# Mutating a minibinder against a Caudoviricetes Holliday junction resolvase

The target is a Holliday junction resolvase from Caudoviricetes.

Target sequence: MADAKSELYEIERLGATPVKNSGRGFHKGDAILRTDEDDPETGYFTVDVKEYATSFGVSIKTWTKLQSDAKANSTEPMFKICLGDDEDTRIRVVAMSEKVFLDMWEVYKCQMNT

Starting binder sequence: MTRKERVERLSESLRRAMERGEEPEVRDDEDKRLLELAIIFTAARYGPDSPEARFLRRLLRRLR

Every structure and binding effect described here is a computational prediction, not a measurement.

## Candidate 1: S11N/L60E

S11N/L60E is predicted to improve binding greatly over the starting design. In binder helix 1, S11 only grazes target C110, whereas the longer N11 rests against it and hydrogen-bonds to target Q111. In helix 3, L60 hardly reaches target T42, but E60 forms a hydrogen bond with target T35. Both mutations turn a marginal contact into a polar interaction, so either could account for the gain. This candidate becomes the parent sequence, on which further mutations are made.

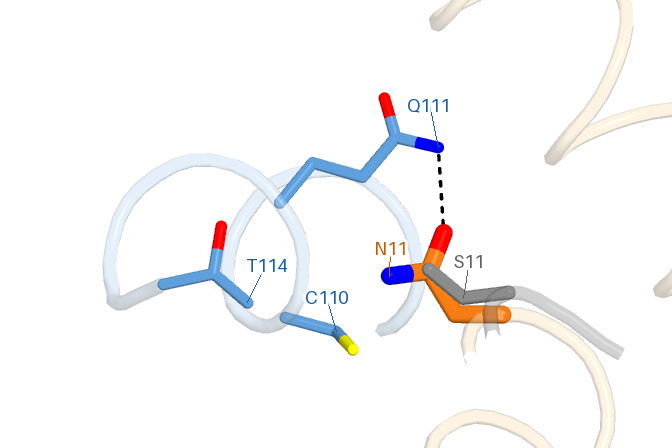
S11N beside target C110, Q111 and T114, with the old side chain in gray, the new one in orange and target residues in blue. Only one of the repeated predictions is pictured each time, with dashes for its possible hydrogen bonds; the text counts only contacts that most of the models share.

## Candidate 2: R3N/L37V

R3N/L37V is predicted to impair binding severely. In the parent sequence, R3 of helix 1 forms a salt bridge with target D103, and L37 of helix 2 nestles among target Y44, D103, M104 and V107. The candidate cannot be placed reliably on the target, so its contacts are unknown. Asparagine lacks the charge and valine has less reach, and either loss might undermine the interface. Neither mutation is kept.

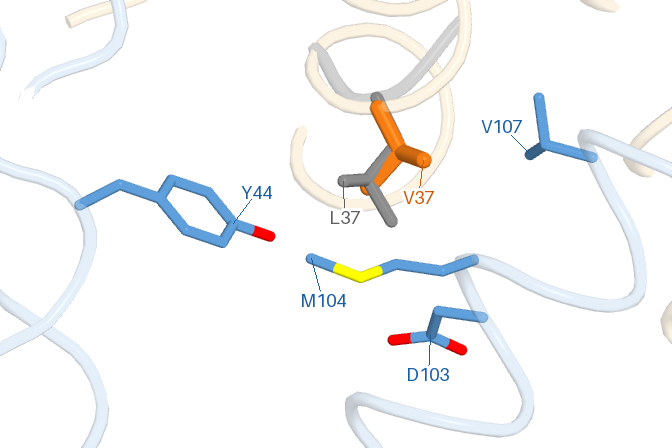
L37V with target Y44, D103, M104 and V107.

## Candidate 3: A38F/I40M

With A38F/I40M, both in helix 2, the modelled interface improves. Binder A38 offers just a backbone hydrogen bond to target Q111, while F38 lays its ring against target V107, C110 and Q111. Binder M40 keeps isoleucine's contact with target T35 but loses the one with Y44. The added nonpolar coverage plausibly outweighs the loss of binder N11's hydrogen bond, though the ring's effect is not isolated. Both mutations join the parent sequence.

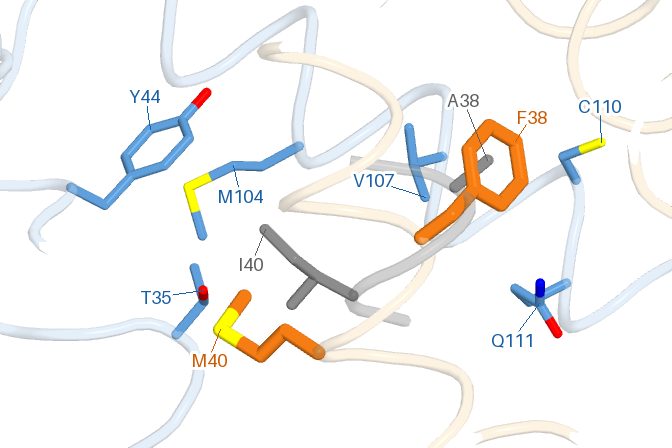
A38F/I40M with target T35, Y44, V107, C110 and Q111.

## Candidate 4: N11A/M40R

N11A/M40R gives a far poorer predicted binder. The parent's N11 touches target C110 and its M40 touches target T35, but the candidate has no trustworthy bound arrangement to compare. Alanine shortens one side chain, while arginine brings a charge near target M104, where shedding water could be costly. The parent sequence stands.

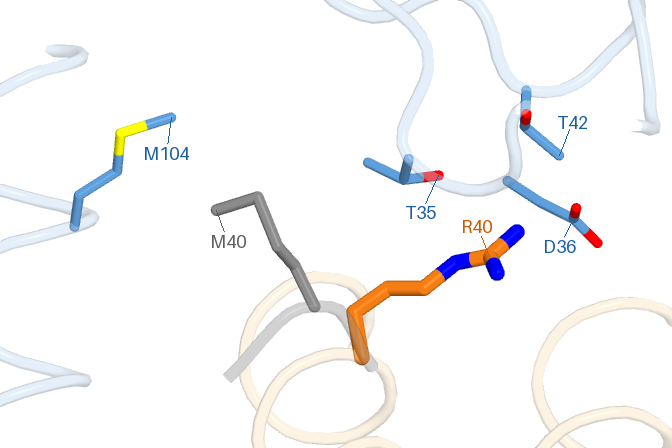
M40R with target T35, D36, T42 and M104.

## Candidate 5: N11V/R45E

N11V/R45E is expected to hurt binding. Binder V11 preserves the contact with target C110. In helix 2, R45 donates a hydrogen bond to the backbone of target Q111, a residue that E45 merely brushes. A charged glutamate side chain cannot donate to a backbone carbonyl, which may explain the decline, although binder F38 also loses touch with target C110. The pair is dropped.

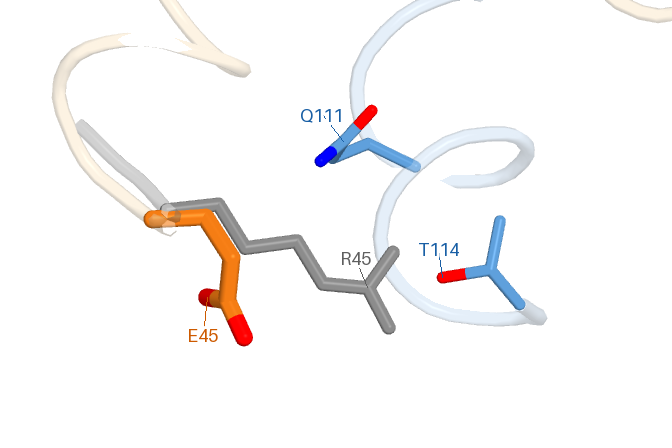
R45E beside target Q111 and T114.

## Candidate 6: F41R/R61Q

Under F41R/R61Q, the modelled interface deteriorates sharply. F41 of binder helix 2 covers the hydrophobic target residues M104, V107 and Y108. Its replacement instead hydrogen-bonds to the target backbone at V107 and C110 and touches M112. In binder helix 3, Q61 gives up arginine's salt bridges to target D36 and D39. The new hydrogen bonds apparently cannot repay the combined loss of nonpolar contact and charge pairing, and the parent sequence is retained.

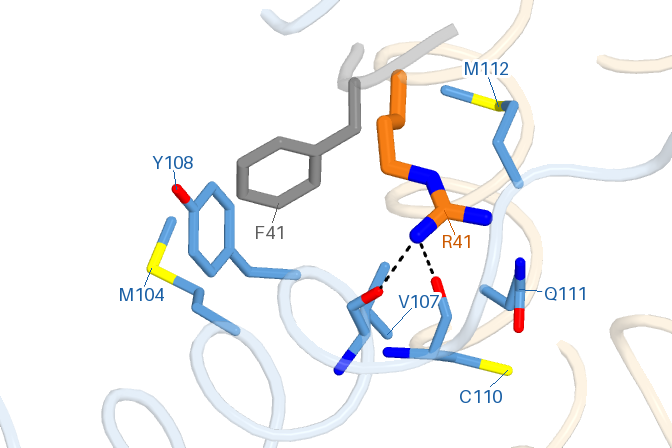
F41R with target M104, V107, Y108, C110 and M112.

## Candidate 7: F38N/R61Y

F38N/R61Y is a poorer predicted binder than the parent sequence. Binder N38 exchanges the ring's contacts with target V107, C110 and Q111 for hydrogen bonds to Q111. Binder Y61 finds no lasting partner in place of the salt bridges to target D36 and D39. Again a ring and a positive charge disappear together, so their costs cannot be separated. Neither mutation carries forward.

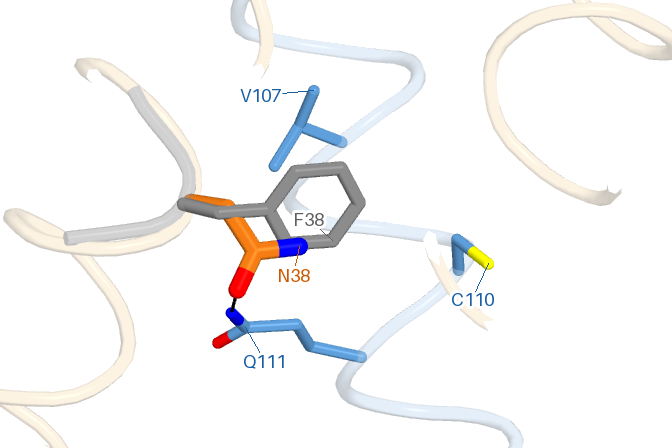
F38N beside target V107, C110 and Q111.

## Candidate 8: K4R/M40R

K4R/M40R is expected to hurt binding badly. In the parent sequence, K4 of helix 1 lies against target E106 and M40 against target T35; the candidate has no dependable placement. K4R conserves charge, and M40R has now accompanied this result with different partners. That makes arginine at binder position 40 the likelier cause, without proving it. Both mutations are discarded.

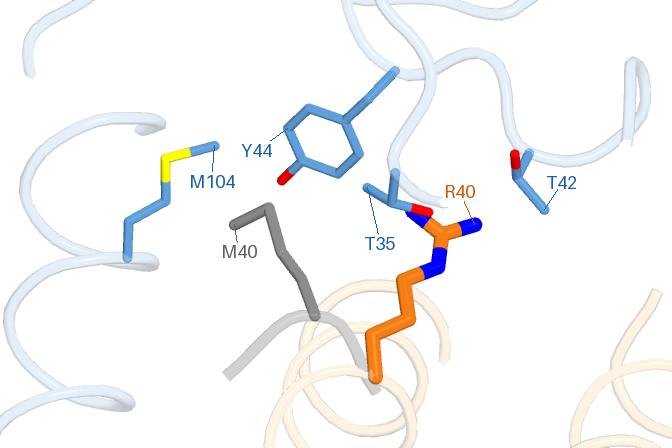
M40R with target T35, T42, Y44 and M104.

## Candidate 9: R61A/R64H

R61A/R64H is predicted to impair binding. The parent's R61 pairs with target D36 and D39, while its terminal R64 pairs with target D39 and leans on E41. Neither A61 nor H64 holds a persistent contact. Alanine is uncharged and histidine mostly so at neutral pH, suggesting that this acidic target loop favors long, positive side chains. The parent sequence stays.

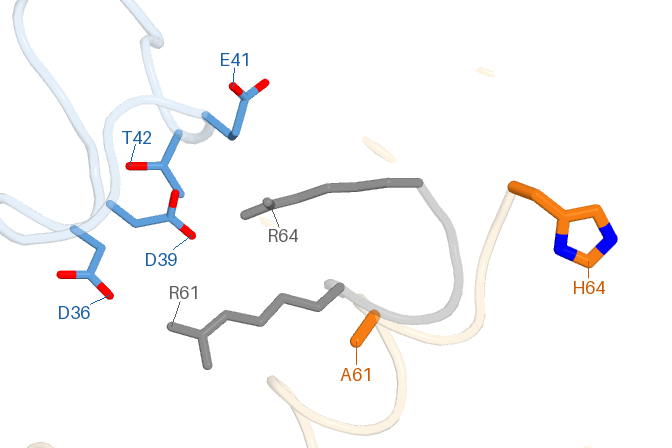
R61A/R64H with target D36, D39, E41 and T42.

## Candidate 10: V7L/E36L

With V7L/E36L, the modelled interface deteriorates greatly. In binder helix 1, V7 fits against target E106, V107 and C110; L7 loses V107 despite being larger, perhaps because its branching fits less well. In helix 2, L36 loses both glutamate's hydrogen bond to target T35 and its contact with target Y44. A more hydrophobic side chain does not guarantee more contact. Neither mutation is adopted.

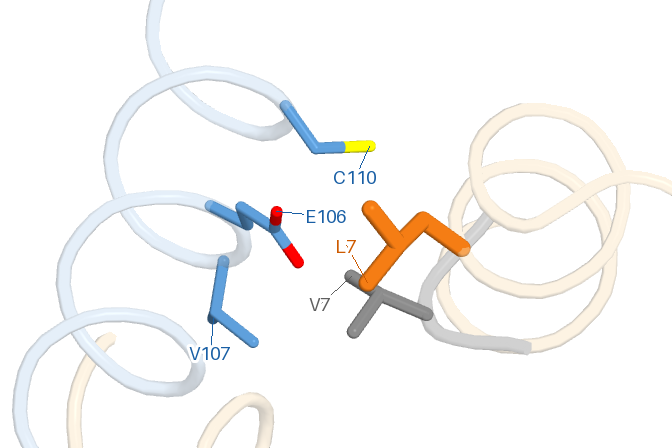
V7L beside target E106, V107 and C110.

## Candidate 11: R33Q/F41N

R33Q/F41N leaves predicted binding about the same. In binder helix 2, R33 only skims the surface, whereas Q33 meets target Y44 and hydrogen-bonds to target E76 and K99. Binder N41 leaves the target's M104, V107 and Y108 patch but hydrogen-bonds to Q111. These polar gains may offset the lost ring, so phenylalanine is not indispensable in every context. The parent sequence is unchanged.

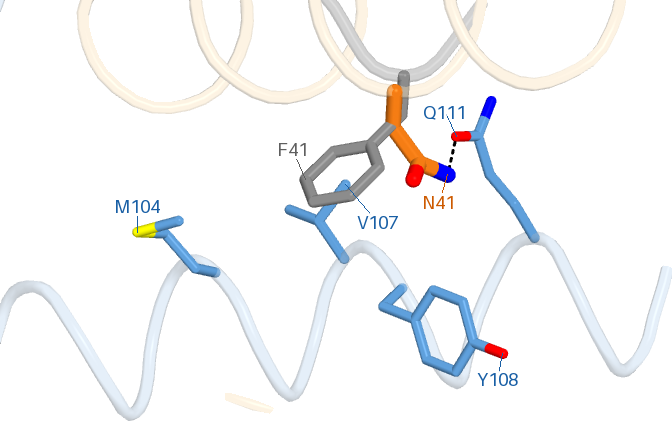
F41N with target M104, V107, Y108 and Q111.

## Candidate 12: E36Q/R64K

E36Q/R64K is expected to help binding. Binder Q36 trades glutamate's hydrogen bond to target T35 for bonds to the target backbone at T42 and G43, while lying against T35 and Y44. An amide can donate as well as accept hydrogen bonds and brings no negative charge to this acidic loop, a plausible advantage. Binder K64 keeps arginine's contacts with target D39 and E41. Elsewhere, binder R33 and I39 gain contacts, while R57 and R61 lose salt bridges to target D36 and D39, respectively. This becomes the parent sequence.

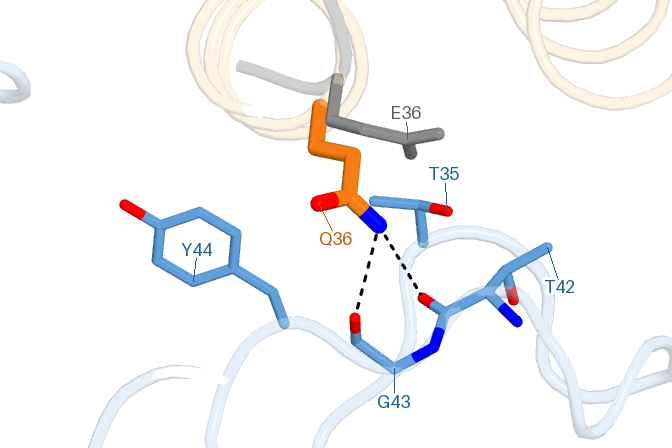
E36Q with target T35, T42, G43 and Y44.

## Candidate 13: E8W/R45L

After E8W/R45L, predicted binding is essentially unchanged. In helix 1, E8 scarcely reaches target C110, while W8 contacts target C110 and N113. Binder L45 loses the hydrogen bond to the backbone of target Q111 but lies against that residue and M112. The effects may cancel, or both positions may tolerate these side chains. The pair is not carried forward.

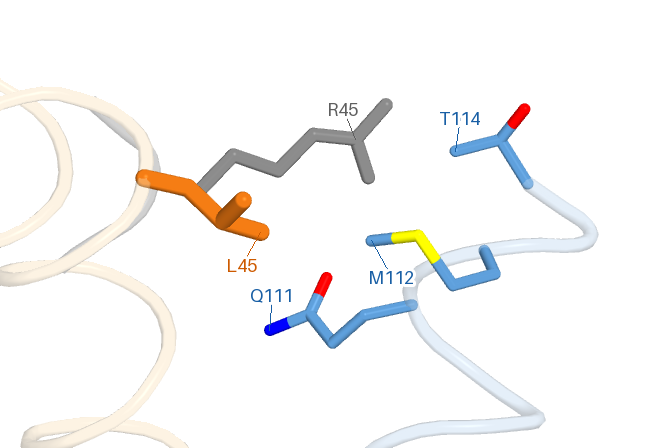
R45L beside target Q111, M112 and T114.

## Candidate 14: R3I/L34H

R3I/L34H makes a poorer predicted binder. Binder I3 still touches target L102 and E106 and adds K99, but the salt bridge to target D103 is gone. In helix 2, H34 keeps leucine's contact with that aspartate and adds a hydrogen bond. One reading is that this bond is an inadequate substitute for a complementary charge. The parent sequence remains.

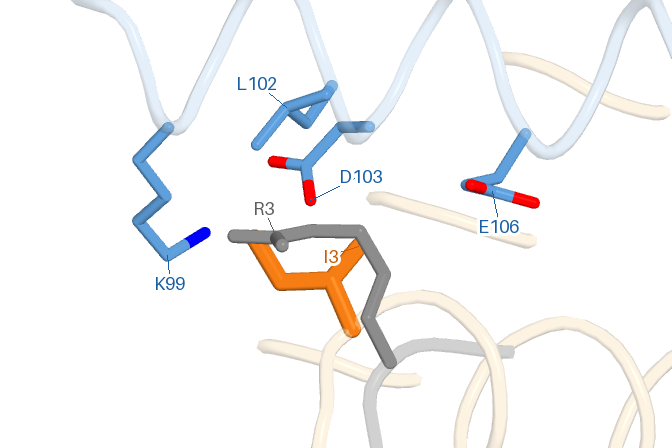
R3I with target K99, L102, D103 and E106.

## Candidate 15: R57F/R61N

R57F/R61N, both in helix 3, is predicted to impair binding heavily. Binder F57 touches target D36 as R57 does, but binder N61 loses the salt bridge to that residue and only grazes target D39. Stripping positive charge from beside the acidic loop is a likely cause, since even an unpaired arginine can attract nearby carboxylates. Both arginines stay in the parent sequence.

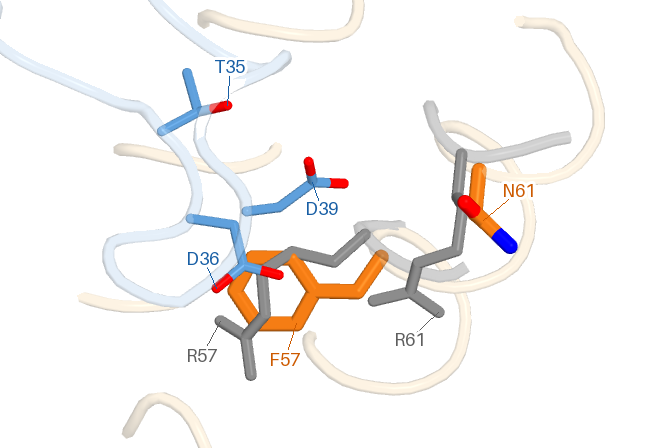
R57F/R61N beside target T35, D36 and D39.

## Candidate 16: Q36A/Y46N

Q36A/Y46N is expected to hurt. Binder A36 still touches target Y44, but its methyl group cannot hydrogen-bond to the target backbone at T42 and G43. Further along helix 2, Y46N removes only a glancing contact with target Q111. The contacts point mainly toward the lost glutamine, though tyrosine could also support the binder's own fold. Neither mutation is kept.

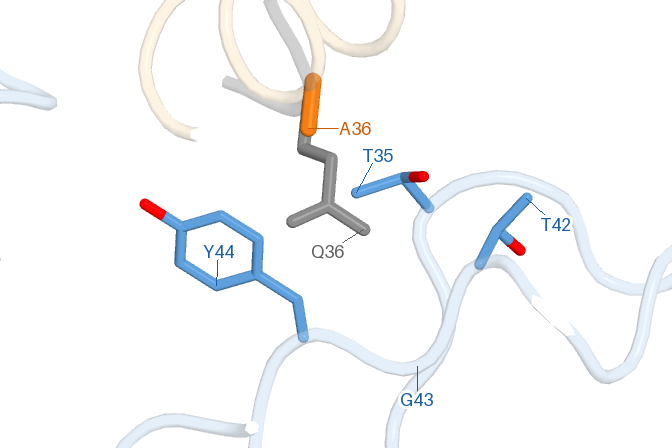
Q36A with target T35, T42, G43 and Y44.

## Candidate 17: E8L/E60Y

E8L/E60Y yields a much poorer predicted binder. Binder L8, like E8, hardly meets target C110, and binder Y60 retains the hydrogen bond to target T35 and the contact with T42. These local contacts do not explain the drop. Binder R33 loses its hold on target Y44, S74 and T75, which might reflect a wider shift. The pair is set aside.

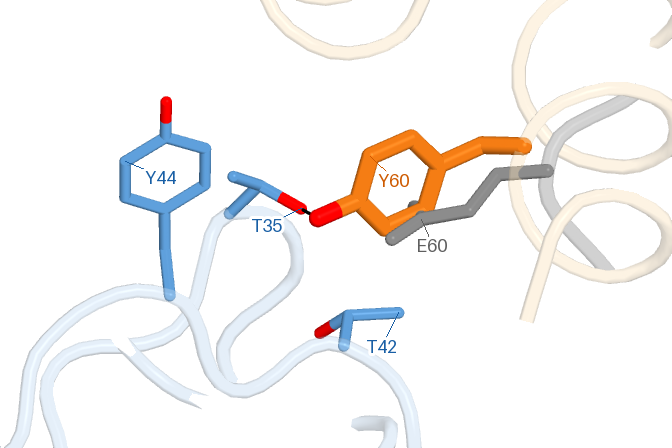
E60Y beside target T35, T42 and Y44.

## The resulting design and what the target favors

Candidate 12 is the best design overall. It carries S11N/E36Q/A38F/I40M/L60E/R64K, has a confidently modelled interface and is a far better predicted binder than the starting design.

Final binder sequence: MTRKERVERLNESLRRAMERGEEPEVRDDEDKRLLQLFIMFTAARYGPDSPEARFLRRLERRLK

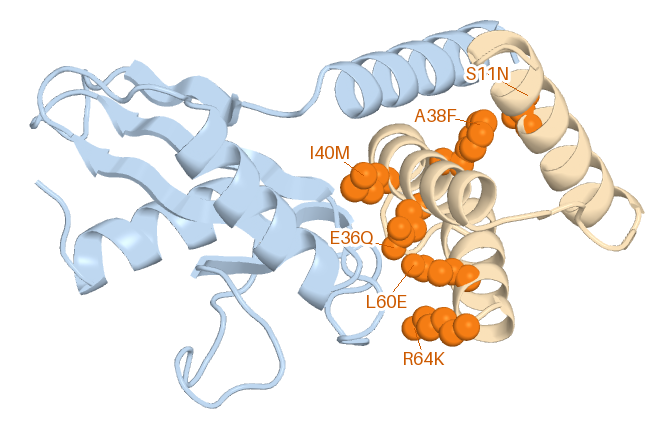
The whole final complex, with the target in pale blue, the binder in pale orange and side chains that differ from the start as orange spheres.

Because the mutations come in pairs, preferences at single positions are inferences. The predictions favor a well-fitted nonpolar center, with binder V7, L37, F38 and F41 against the target helix bearing M104, V107, Y108 and C110. Shape appears to matter, since even V7L and L37V occur in much poorer predicted binders. Binder position 40 favors an uncharged, hydrophobic residue such as methionine, while position 41 tolerates asparagine when accompanied by R33Q.

Around that center, the predictions favor positive binder residues facing target acids: R3 at D103, R57 and R61 at D36, and lysine or arginine in position 64 at D39. They also favor well-placed polar groups, with binder Q36 bonding to the target backbone at T42 and G43, binder E60 bonding to target T35, and binder N11 beside target C110. Binder positions 8 and 45 seem to allow some variation.

The changes to avoid, on these predictions, are arginine at binder position 40 and possibly 41, nonpolar residues at 36, perhaps glutamate at 45 or tyrosine at 60, and loss of the positive charge at 3 or 61.